Design review of a nanobody against a RiboL-PSP-HEPN domain-containing protein

An arginine on a helix near the target's N terminus was the most distinctive residue of the site, offering both a charged tip for hydrogen bonds and a long stem for aromatic rings to lie against. The target was a RiboL-PSP-HEPN domain-containing protein from Pseudomonadota, and the binder was a 116-residue nanobody (VHH).

Target sequence: MNKQQSVSRIHVRYKRFQKEQRDIWESFCLIDFYAPKIKDAIKDDVFPQLTFDRIWNDTPKVVKKDDIYGALHSLSIKGNYRRTLLEAVLTFEDYITDVIQGVYLDIPHKLAASGKDDSTSNTQKIIKLILDSEDKSEIVERLVEEKIRGIFYGNPLDVFESDKAKLELGDYFKSNHQDEMKIIKKAIAIRNIVAHNNGKIDRKYIREADKNASLGTKVVIEREFLKDVVYALSLVAAHTARLVVEKIYKETPSGKLGQAIKAFNRKS

Starting nanobody: QLQLVESGGGLVQAGGSLRLSCTASGSANAMGWFRQGPGKEREFVAYIFFVEGSIYYADSVKGRFTISRDNAKNTLYLQMNSLKSEDTAVYYCAALSYDFKVRNVWGKGTRVTVSS

A model of the two together, with the target as the first chain:
């Protein structure tokens, strides 16, 4: 049955996302544990002298111990946190985009209805464009990516709390996972200022994510907050897939997705 | 690999009817018909998306052509009524099958000639 292939695709994509998030968090934990120990070992002269390949010429650079110590310190308190947050949010957005793309390929009028202009004439024009294209996934991918990027930069909760992506999520997240929605909103706001403002807090961040933040200072990402972000992204990813499988495709989640849903339900 | 086999083309007088068939060797998420007339670009005719059963027609065939599916035979049909000389074309079956990157899979085509 055609819907069984679509459901299988969602299950496979979720399994890949679950592995990606696990790898991200485990990589964070490894660096968080070992970087301070390597920093101390460099100080104690335990390792041989380090040279770096230079990107812009072939002569290796002998790296001073003080520069290595400083780099490991910066990684331990800032770089590891920032990269982990950026990668976790990016991987989540890619996952949600892939789920939406699959739904829109199956039900292309959802793409037209979720756009800026959802008139009947525009709907038919968009569907005709998709059907006439030799590479329908590429056109759908571009339209969906542009739409999702705009939503996540503007109001990231619109995908989950206000049927803008037409995933039939209803008010599930607004009613049952308000804390996780707040965490994700703040995580995306932090990702935006880290990516575009070198982590410096701007007026948009104060208005939308943390009214008590100080303008122009660098955002601090605490370990417990980062753990909460990875958990919240994983929970929302699982329940989004569950609702799509149940409400759009009228099937029951199974495998890794089904197991994850049961596990999240037990913790609540 | 998904394969599509068309049949049912032929010569018909204007005002007449034909039914095209397309048998698929496997599952598809959507199937439909395109056509290419003499000296023209290939154009969309009709398409059905299987998850909701949504059906779309080109304006030039709306009301005259009907797309349908026999799920048991894995066969797509195009019933063409009130045929016009402008409908003369090679008709191609197409299928959309996807795993996040999807393209139309095409049949070899079946010729329809409408004589006046």
């Amino acid at each position: 049955m055609n819907k069984q292939q679509s459901v299988s695709r969602i299950h496979v994509r979720y399994k890949r996302f679950q592995k990606e998030q696990r790898d991200i968090w485990e990589s964070f934990c490894l660096i968080d544990f070992y970087a301070p120990k390597i920093k101390d070992a460099i100080k104690d002269d335990v390792f041989p002298q380090l040279t770096f390949d230079r990107i812009w010429n072939d002569t290796p650079k002998v790296v001073k111990k003080d520069d290595i110590y400083g780099a490991l310190h910066s990684l331990s308190i800032k770089g590891n946190y920032r990269r982990t947050l950026l990668e976790a949010v990016l991987t989540f957005e890619d996952y949600i985009t892939d789920v939406i793309q699959g739904v829109y390929l199956d039900i292309p009028h959802k793409l037209a209805a979720s756009g800026k202009d959802d008139s009947t004439s525009n709907t038919q024009k968009i569907i005709k464009l998709i059907l006439d294209s030799e590479d329908k996934s590429e056109i759908v991918e571009r339209l969906v990516e542009e739409k999702i990027r705009g939503i996540f930069y503007g109001n990231p909760l619109d995908v989950f709390e206000s049927d803008k992506a037409k995933l039939e999520l209803g008010d599930y997240f607004k009613s049952n996972h308000q804390d996780e929605m707040k965490i994700i909103k703040k995580a995306i706001a932090i990702r935006n200022i880290v990516a575009h403002n070198n982590g410096k807090i701007d007026r948009k961040y104060i208005r939308e994510a943390d009214k008590n933040a100080s303008l122009g200072t660098k955002v601090v990402i605490e370990r417990e907050f980062l753990k909460d972000v990875v958990y919240a992204l994983s929970l929302v990813a699982a329940h989004t897939a569950r609702l799509v499988v149940e409400k759009i495709y009228k099937e029951t989640p199974s495998g890794k997705l089904g197991q994850a849903i049961k596990a999240f339900n037990r913790k609540s | 690999q998904l394969q599509l086999v068309e049949s049912g083309g032929g010569l018909v007088q204007a005002g007449g009817s034909l039914r095209l068939s397309c048998t698929a060797s496997g599952s598809a998420n959507a199937m439909g018909w395109f056509r290419q007339g003499p000296g023209k670009e290939r154009e969309f005719v009709a398409y059905i998306f299987f998850v909701e059963g949504s059906i779309y027609y080109a304006d030039s065939v709306k009301g005259r052509f009907t797309i349908s599916r026999d799920n048991a035979k894995n066969t797509l049909y195009l019933q063409m009524n009130s045929l016009k000389s402008e409908d003369t074309a090679v008709y191609y079956c197409a299928a959309l099958s996807y795993d996040f990157k999807v393209r139309n899979v095409w049949g070899k085509g079946t010729r329809v000639t409408v004589s006046s």

All structures were modelled, and whether a replacement strengthened, weakened or maintained binding was computed rather than measured. Numbering is sequential along each chain and follows no antibody scheme.

In the starting model that arginine, Arg9, lay against the binder's Tyr98 and Phe100. Binder residues 49, 51 and 52 met the target's stretch from Asp106 to His109, while the binder's Phe34, Phe44 and Tyr47 gathered around target Leu131. Each candidate was made from the baseline, the best design up to that point.

1. Y47D with F100Y was predicted to diminish binding. The binder's Tyr47 had rested on target Leu131, and its Phe100 on target Arg9, but the candidate could not be placed reliably. A carboxylate is a poor partner for leucine, which may explain the loss, although the new hydroxyl at position 100 could also have contributed. The starting design remained the baseline.

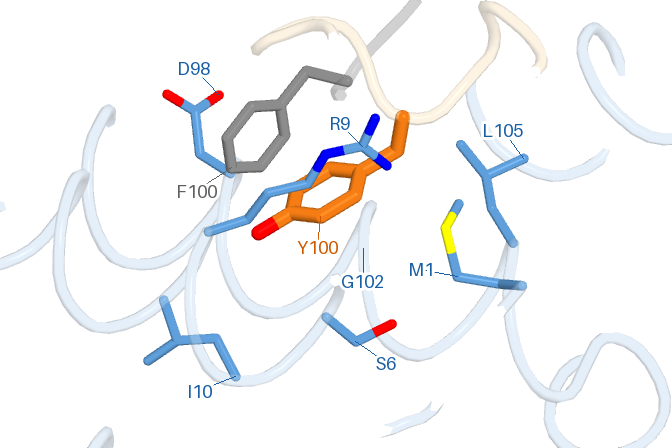
F100Y, with the old side chain in gray, the new one in orange and target residues including Ser6, Arg9 and Leu105 in blue. Only one of the repeated predictions is pictured each time, with dashes for its possible hydrogen bonds; the description keeps to bonds found in a majority of the models.

2. Pairing Y98I with F100Y diminished predicted binding. The binder's Tyr98 had hydrogen-bonded to target Ser6 and Arg9 and lain against Arg9, Gly102 and Leu105. Isoleucine has neither its ring nor its hydroxyl, and no dependable pose emerged. Since F100Y also appeared in the first candidate, it was an equally open suspect. Neither replacement was kept.

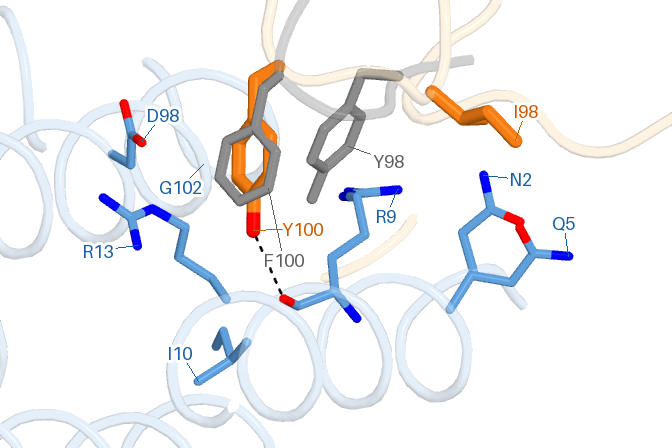
Y98I and F100Y near target Gln5, Arg9, Arg13 and Gly102.

3. S54E and N104R together were predicted to boost binding. The binder's Ser54 had only grazed target His109, whereas Glu54 settled against it. Binder Asn104 had leaned on target Lys136, while Arg104 hydrogen-bonded to the backbone of target Ile130 and Ser133. Arginine's long reach and several donors suit exposed backbone carbonyls, though either replacement could have supplied the gain. Elsewhere, binder Tyr98 gained packing and a hydrogen bond with target Gln101 but lost its bond to Arg9, and binder Asn29 lost its bond to target Ser6. Both replacements entered the baseline.

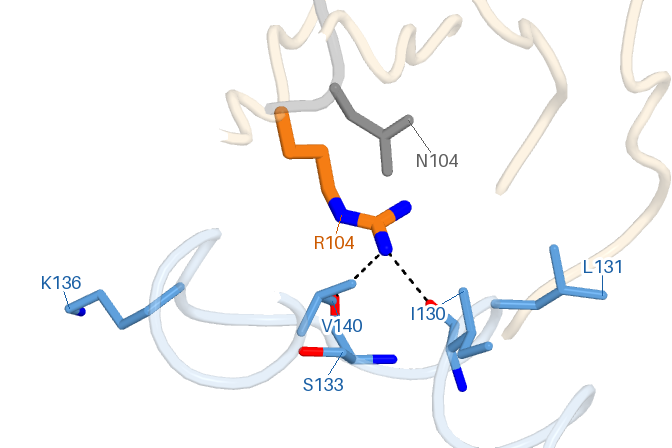
N104R beside target Ile130, Leu131, Ser133 and Lys136.

4. The candidate carrying E52L and Y56R was predicted to diminish binding sharply. The binder's Glu52 had touched target Ile107 and hydrogen-bonded to His109, and its Tyr56 had covered target Pro108, Ile127 and Leu131. The new arrangement was uncertain, but leucine cannot make that bond, and arginine probably suited the nonpolar patch poorly. The baseline stood.

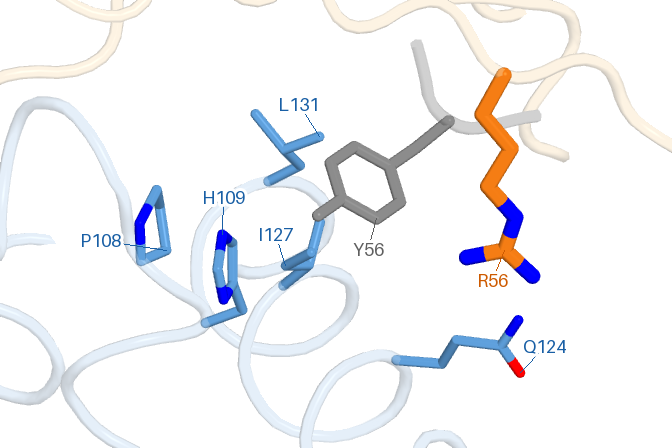
Y56R with target Pro108, His109, Ile127 and Leu131.

5. With Y47L and V51Q, predicted binding diminished. Binder Leu47 still met target Leu131. Binder Gln51 kept valine's contacts with target Asp106, Ile107 and Tyr249 and added a hydrogen bond to the backbone of Ile248, but lost Lys3. Binder Phe49 also left target Leu131, and binder Tyr98 lost its bond to target Gln101. The added hydrogen bond apparently did not repay these losses, and the pair was dropped.

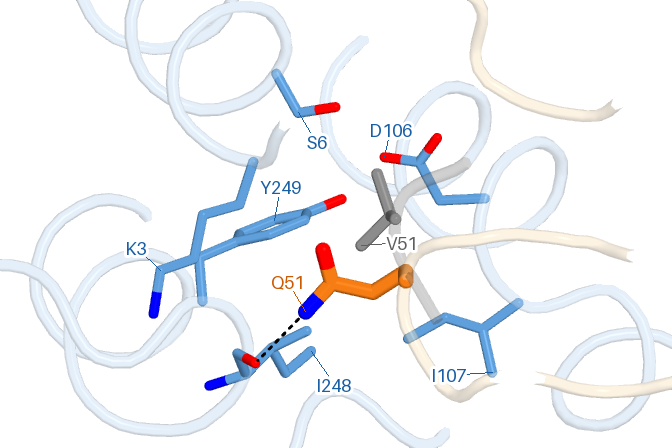
V51Q among target Lys3, Asp106, Ile107, Ile248 and Tyr249.

6. S27I plus V51N greatly diminished predicted binding. The binder's Ser27 had been at the fringe, just reaching target Gln5, whereas its Val51 had sat among target Lys3, Asp106, Ile107 and Tyr249. Like glutamine, asparagine may have been too polar there, but the model gave no trustworthy placement and the effect of Ile27 could not be separated. Neither was retained.

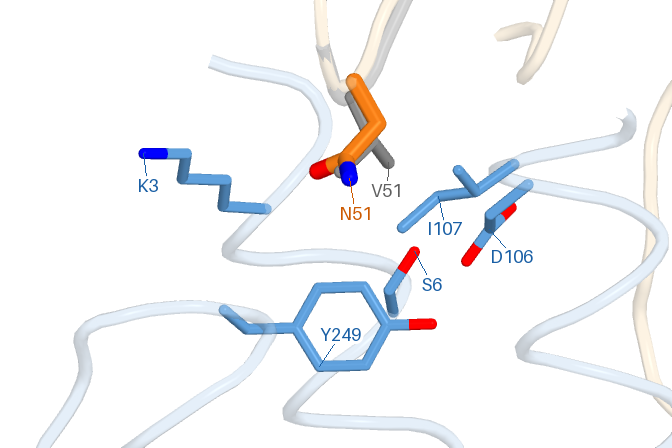
V51N near target Lys3, Asp106, Ile107 and Tyr249.

7. Y98A combined with F100W was predicted to diminish binding severely. In the baseline, binder Tyr98 had lain across target Arg9, Gln101, Gly102 and Leu105, with hydrogen bonds involving Arg9, Gln101 and the backbone of target Asp98. Binder Phe100 had covered target Arg9, Val12 and Arg13. Alanine removed the tyrosine ring, and a larger ring nearby presumably could not stand in for it. The candidate had no reliable pose and was set aside.

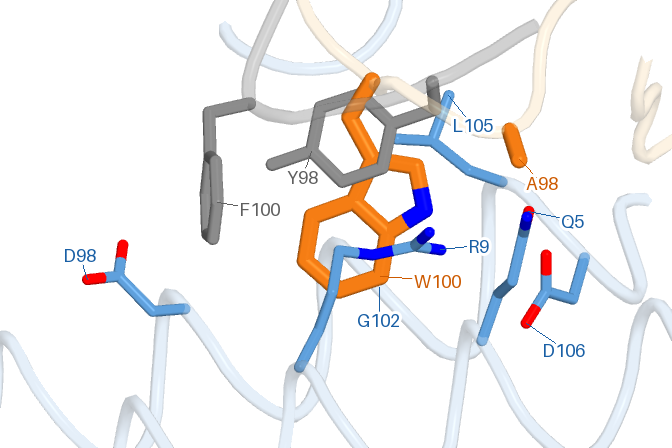
F100W and Y98A near target Arg9, Asp98, Gly102 and Leu105, with the old binder overlaid on the new pose.

8. Predicted binding diminished steeply with Y98Q and R104S. Glutamine could offer hydrogen bonds but not the broad face that binder Tyr98 had laid against the target's helices. Serine was probably too short to reach the backbone of target Ile130 and Ser133 as binder Arg104 had. The new contacts could not be established, and the baseline was unchanged.

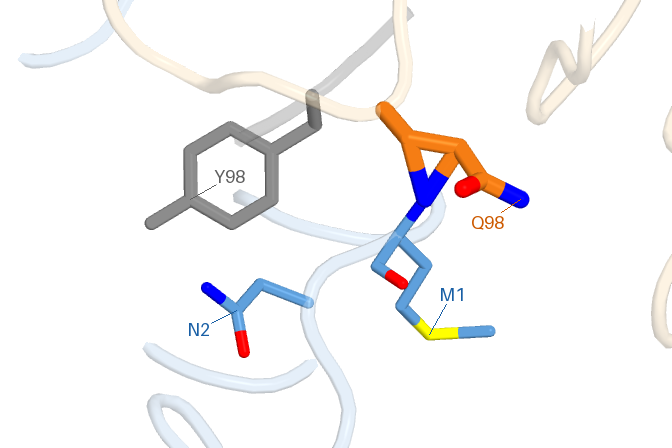
Y98Q near target Met1 and Asn2, with the old binder superimposed on the new pose.

9. E54L and V102R were predicted to diminish binding by a wide margin. Binder Glu54 had rested on target His109. Binder Val102 had fitted among target Leu105, Ser137, Val140 and Glu141, with backbone hydrogen bonds to Ser137 and Glu141. Although Glu141 offered an opposite charge, arginine may have been too long for this partly nonpolar space. No credible pose was available to check that, and both replacements were discarded.

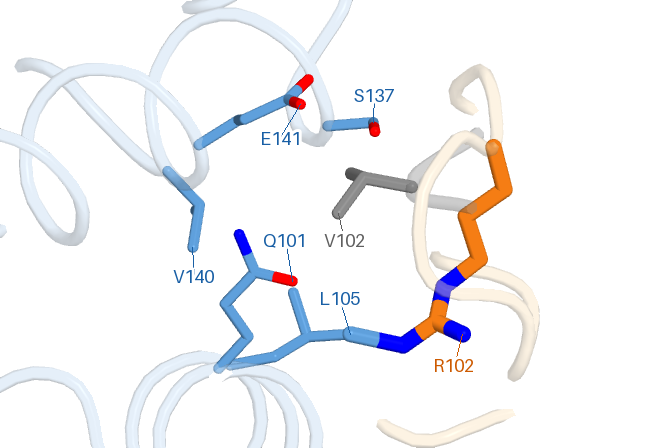
V102R beside target Leu105, Ser137, Val140 and Glu141.

10. Introducing F49I and Y56I strongly diminished predicted binding. Both binder rings had contacted target Pro108 and Leu131, and Tyr56 had also reached Ile127. The isoleucines remained hydrophobic, yet the candidate's placement became uncertain, suggesting that this patch needed the reach or flat shape of at least one ring. The baseline kept both aromatics.

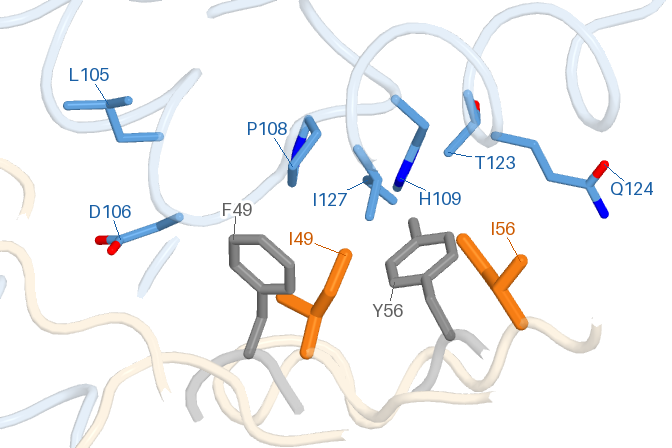
F49I and Y56I near target Pro108, His109 and Ile127.

11. F50V with V102I was predicted to boost binding. Binder Val50 touched target Asn2, as phenylalanine had. Binder Ile102 kept valine's packing with target Leu105, Ser137, Val140 and Glu141, and the backbone bond to Glu141, though not the one to Ser137. Binder Phe34 gained target Asp132 and Ser133, binder Arg42 gained a backbone hydrogen bond with Ser133, and binder Phe49 lost target Leu131. Isoleucine may have filled its space better, but the contacts did not show which replacement helped. This candidate became the baseline.

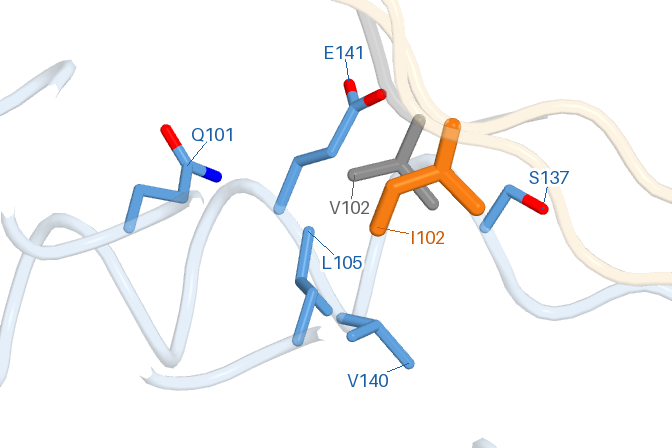
V102I among target Gln101, Leu105, Ser137, Val140 and Glu141.

12. For F49W and R104L, the prediction was greatly diminished binding. Binder Phe49 had lain against target Pro108 and Ile130, where tryptophan may have been too bulky. Binder Arg104 had hydrogen-bonded to the backbone of target Ile130 and Asp132, which a leucine side chain cannot do. The complex could not be modelled with confidence, and neither replacement went forward.

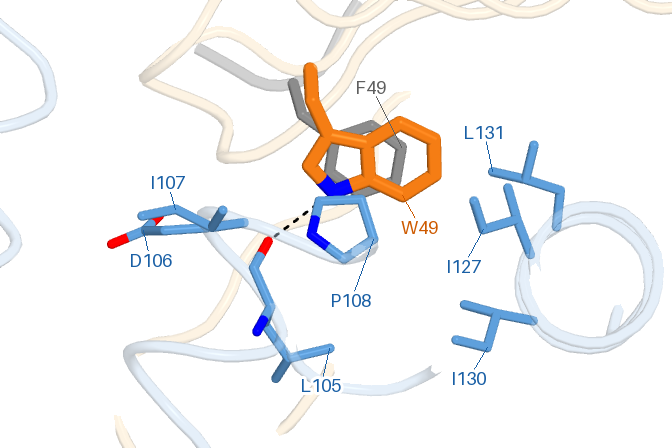
F49W with target Pro108, Ile127, Ile130 and Leu131.

13. V51I and E54P together were predicted to diminish binding sharply. Binder Val51 had contacted target Asp106, Ile107 and Tyr249, while binder Glu54 had lain against target Pro108 and His109 and hydrogen-bonded to the His109 backbone. Proline would give up that bond and might distort the binder's loop, but with the pose unresolved, this candidate alone could not assign the loss. The baseline held.

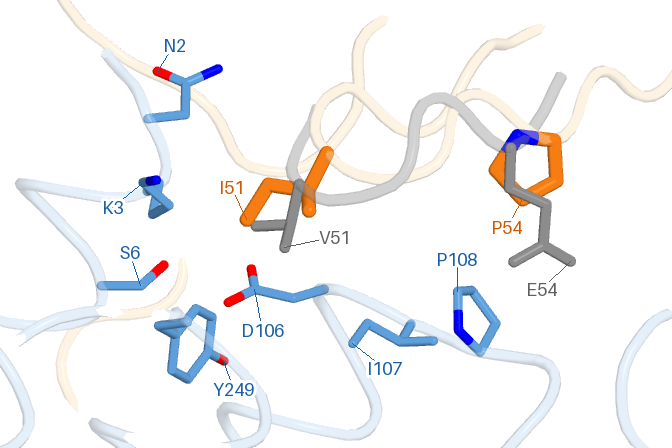
V51I and E54P near target Asp106, Ile107, Pro108 and Tyr249.

14. V51I and L96F together were predicted to boost binding greatly. Binder Ile51 retained target Asp106, Ile107 and Tyr249 and added Lys3. Binder Phe96 pressed against target Ile130, which leucine had only brushed. Binder Ser27 gained target Asn2, binder Tyr98 regained a backbone hydrogen bond with target Arg9, and binder Arg104 traded its bond to the backbone of target Ile130 for one to Glu134. Both larger side chains plausibly filled spare room, and both joined the baseline. The result also made proline the likelier cause of the previous loss.

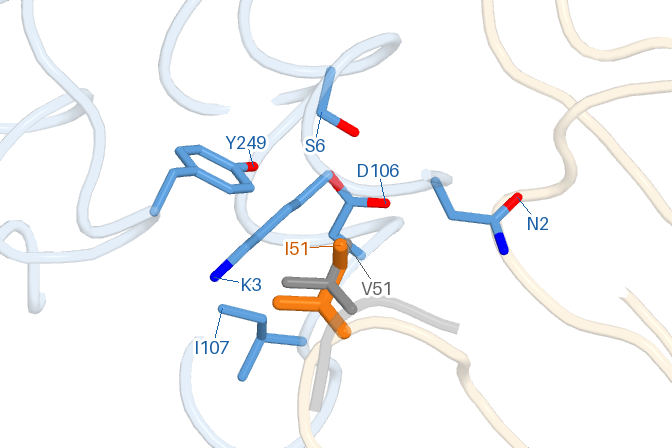
V51I among target Lys3, Asp106, Ile107 and Tyr249.

15. F100Y alongside R104L severely diminished predicted binding. Binder Phe100 had rested on target Arg9 and Arg13, and binder Arg104 had bonded to the backbone of target Asp132 and Glu134 while touching Asp135. Losing that hold on the loop was a plausible cause, although each replacement had already appeared in a losing pair. No reliable placement was found, and the candidate was dropped.

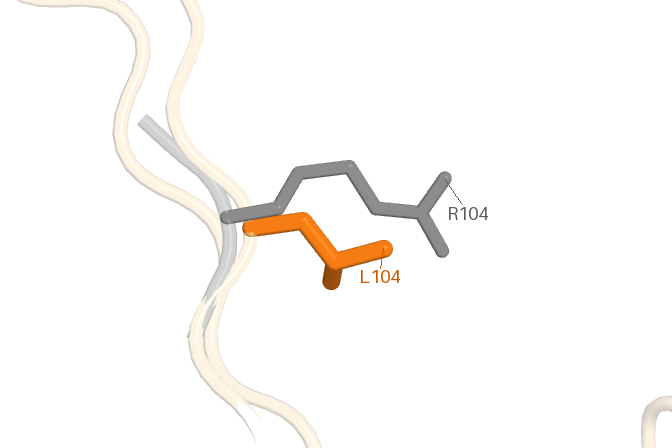
R104L, with the old binder overlaid on the new pose and no target residue near enough to be drawn.

16. The reversions I51V and I102V were predicted to diminish binding greatly. Binder Val51 lost target Lys3. Binder Val102 kept target Ser137 and Glu141 but lost Leu105, Val140 and the backbone bond to Glu141. Binder Phe96 picked up target Leu105, binder Ala28 lost its backbone bond to target Asn2, and binder Arg104 shifted from target Glu134 back to Ile130. Because Val50 and Phe96 were still present, the loss indicated that at least one isoleucine mattered, probably through the fuller packing of one extra carbon. Both isoleucines stayed.

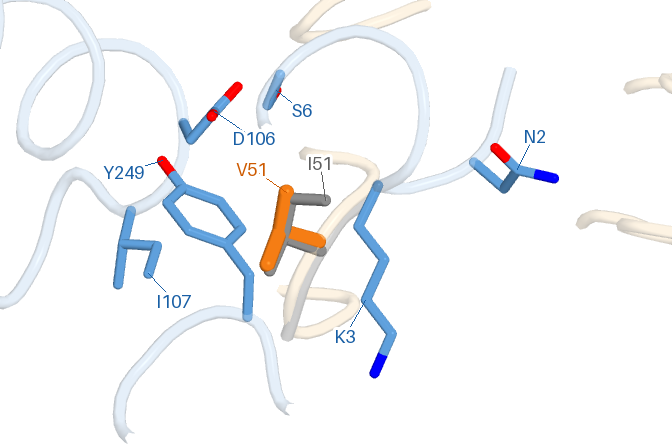
I51V beside target Lys3, Asp106, Ile107 and Tyr249.

17. With E52M and Y98L, predicted binding diminished steeply. Binder Glu52 had touched target Ile107 and hydrogen-bonded to His109, a bond that methionine would reproduce poorly. Leucine probably could not span target Arg9, Gln101, Gly102 and Leu105 as binder Tyr98 had. The new pose was too uncertain to interpret, and the baseline was retained.

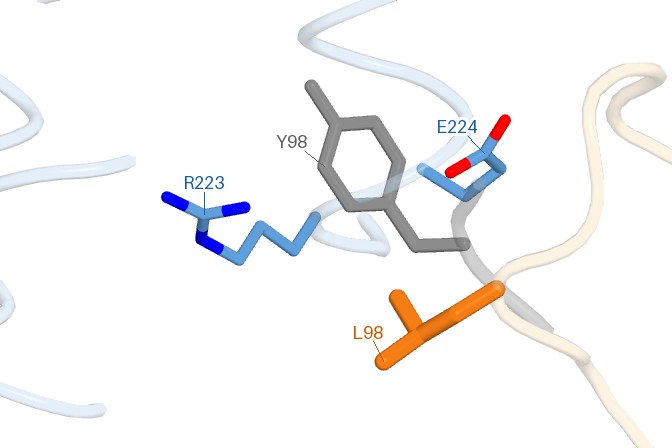
Y98L near target Arg223 and Glu224, with the old binder superimposed on the new pose.

The best design was candidate 14, which carried F50V, V51I, S54E, L96F, V102I and N104R. It was predicted to bind far better than the starting nanobody, and its interface was modelled with confidence.

Final nanobody: QLQLVESGGGLVQAGGSLRLSCTASGSANAMGWFRQGPGKEREFVAYIFVIEGEIYYADSVKGRFTISRDNAKNTLYLQMNSLKSEDTAVYYCAAFSYDFKIRRVWGKGTRVTVSS

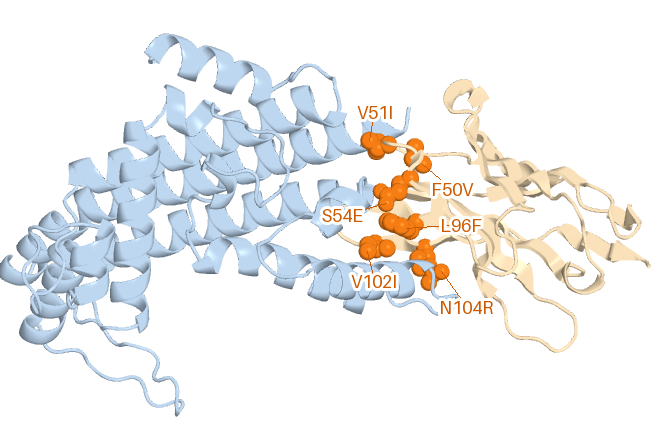
The whole final complex, with the target in pale blue, the binder in pale orange and the side chains that differ from the start as orange spheres.

Overall, the predictions favored keeping the binder's aromatic contacts: Tyr98 across target Arg9, Gln101, Gly102 and Leu105, Phe100 against target Arg9 and Arg13, and Tyr47, Phe49 and Tyr56 over the nonpolar patch of target Pro108, Ile127 and Leu131. Around these they favored modestly larger hydrophobic side chains, with isoleucine at binder position 51 by target Ile107 and Tyr249, isoleucine at 102 by target Leu105 and Val140, and phenylalanine at 96 on target Ile130. Polar side chains fitted where they had partners, namely binder Glu52 and Glu54 at target His109, and binder Arg104 along the backbone of the target's Asp132 to Glu134 loop.

The predictions disfavored candidates that removed the rings at binder positions 47, 49, 56 or 98, enlarged those at 49 or 100, put an amide at 51 or arginine at 102, made 52 or 54 nonpolar, or shortened Arg104. Every replacement was tried as part of a pair, so these single-position preferences remain inferences.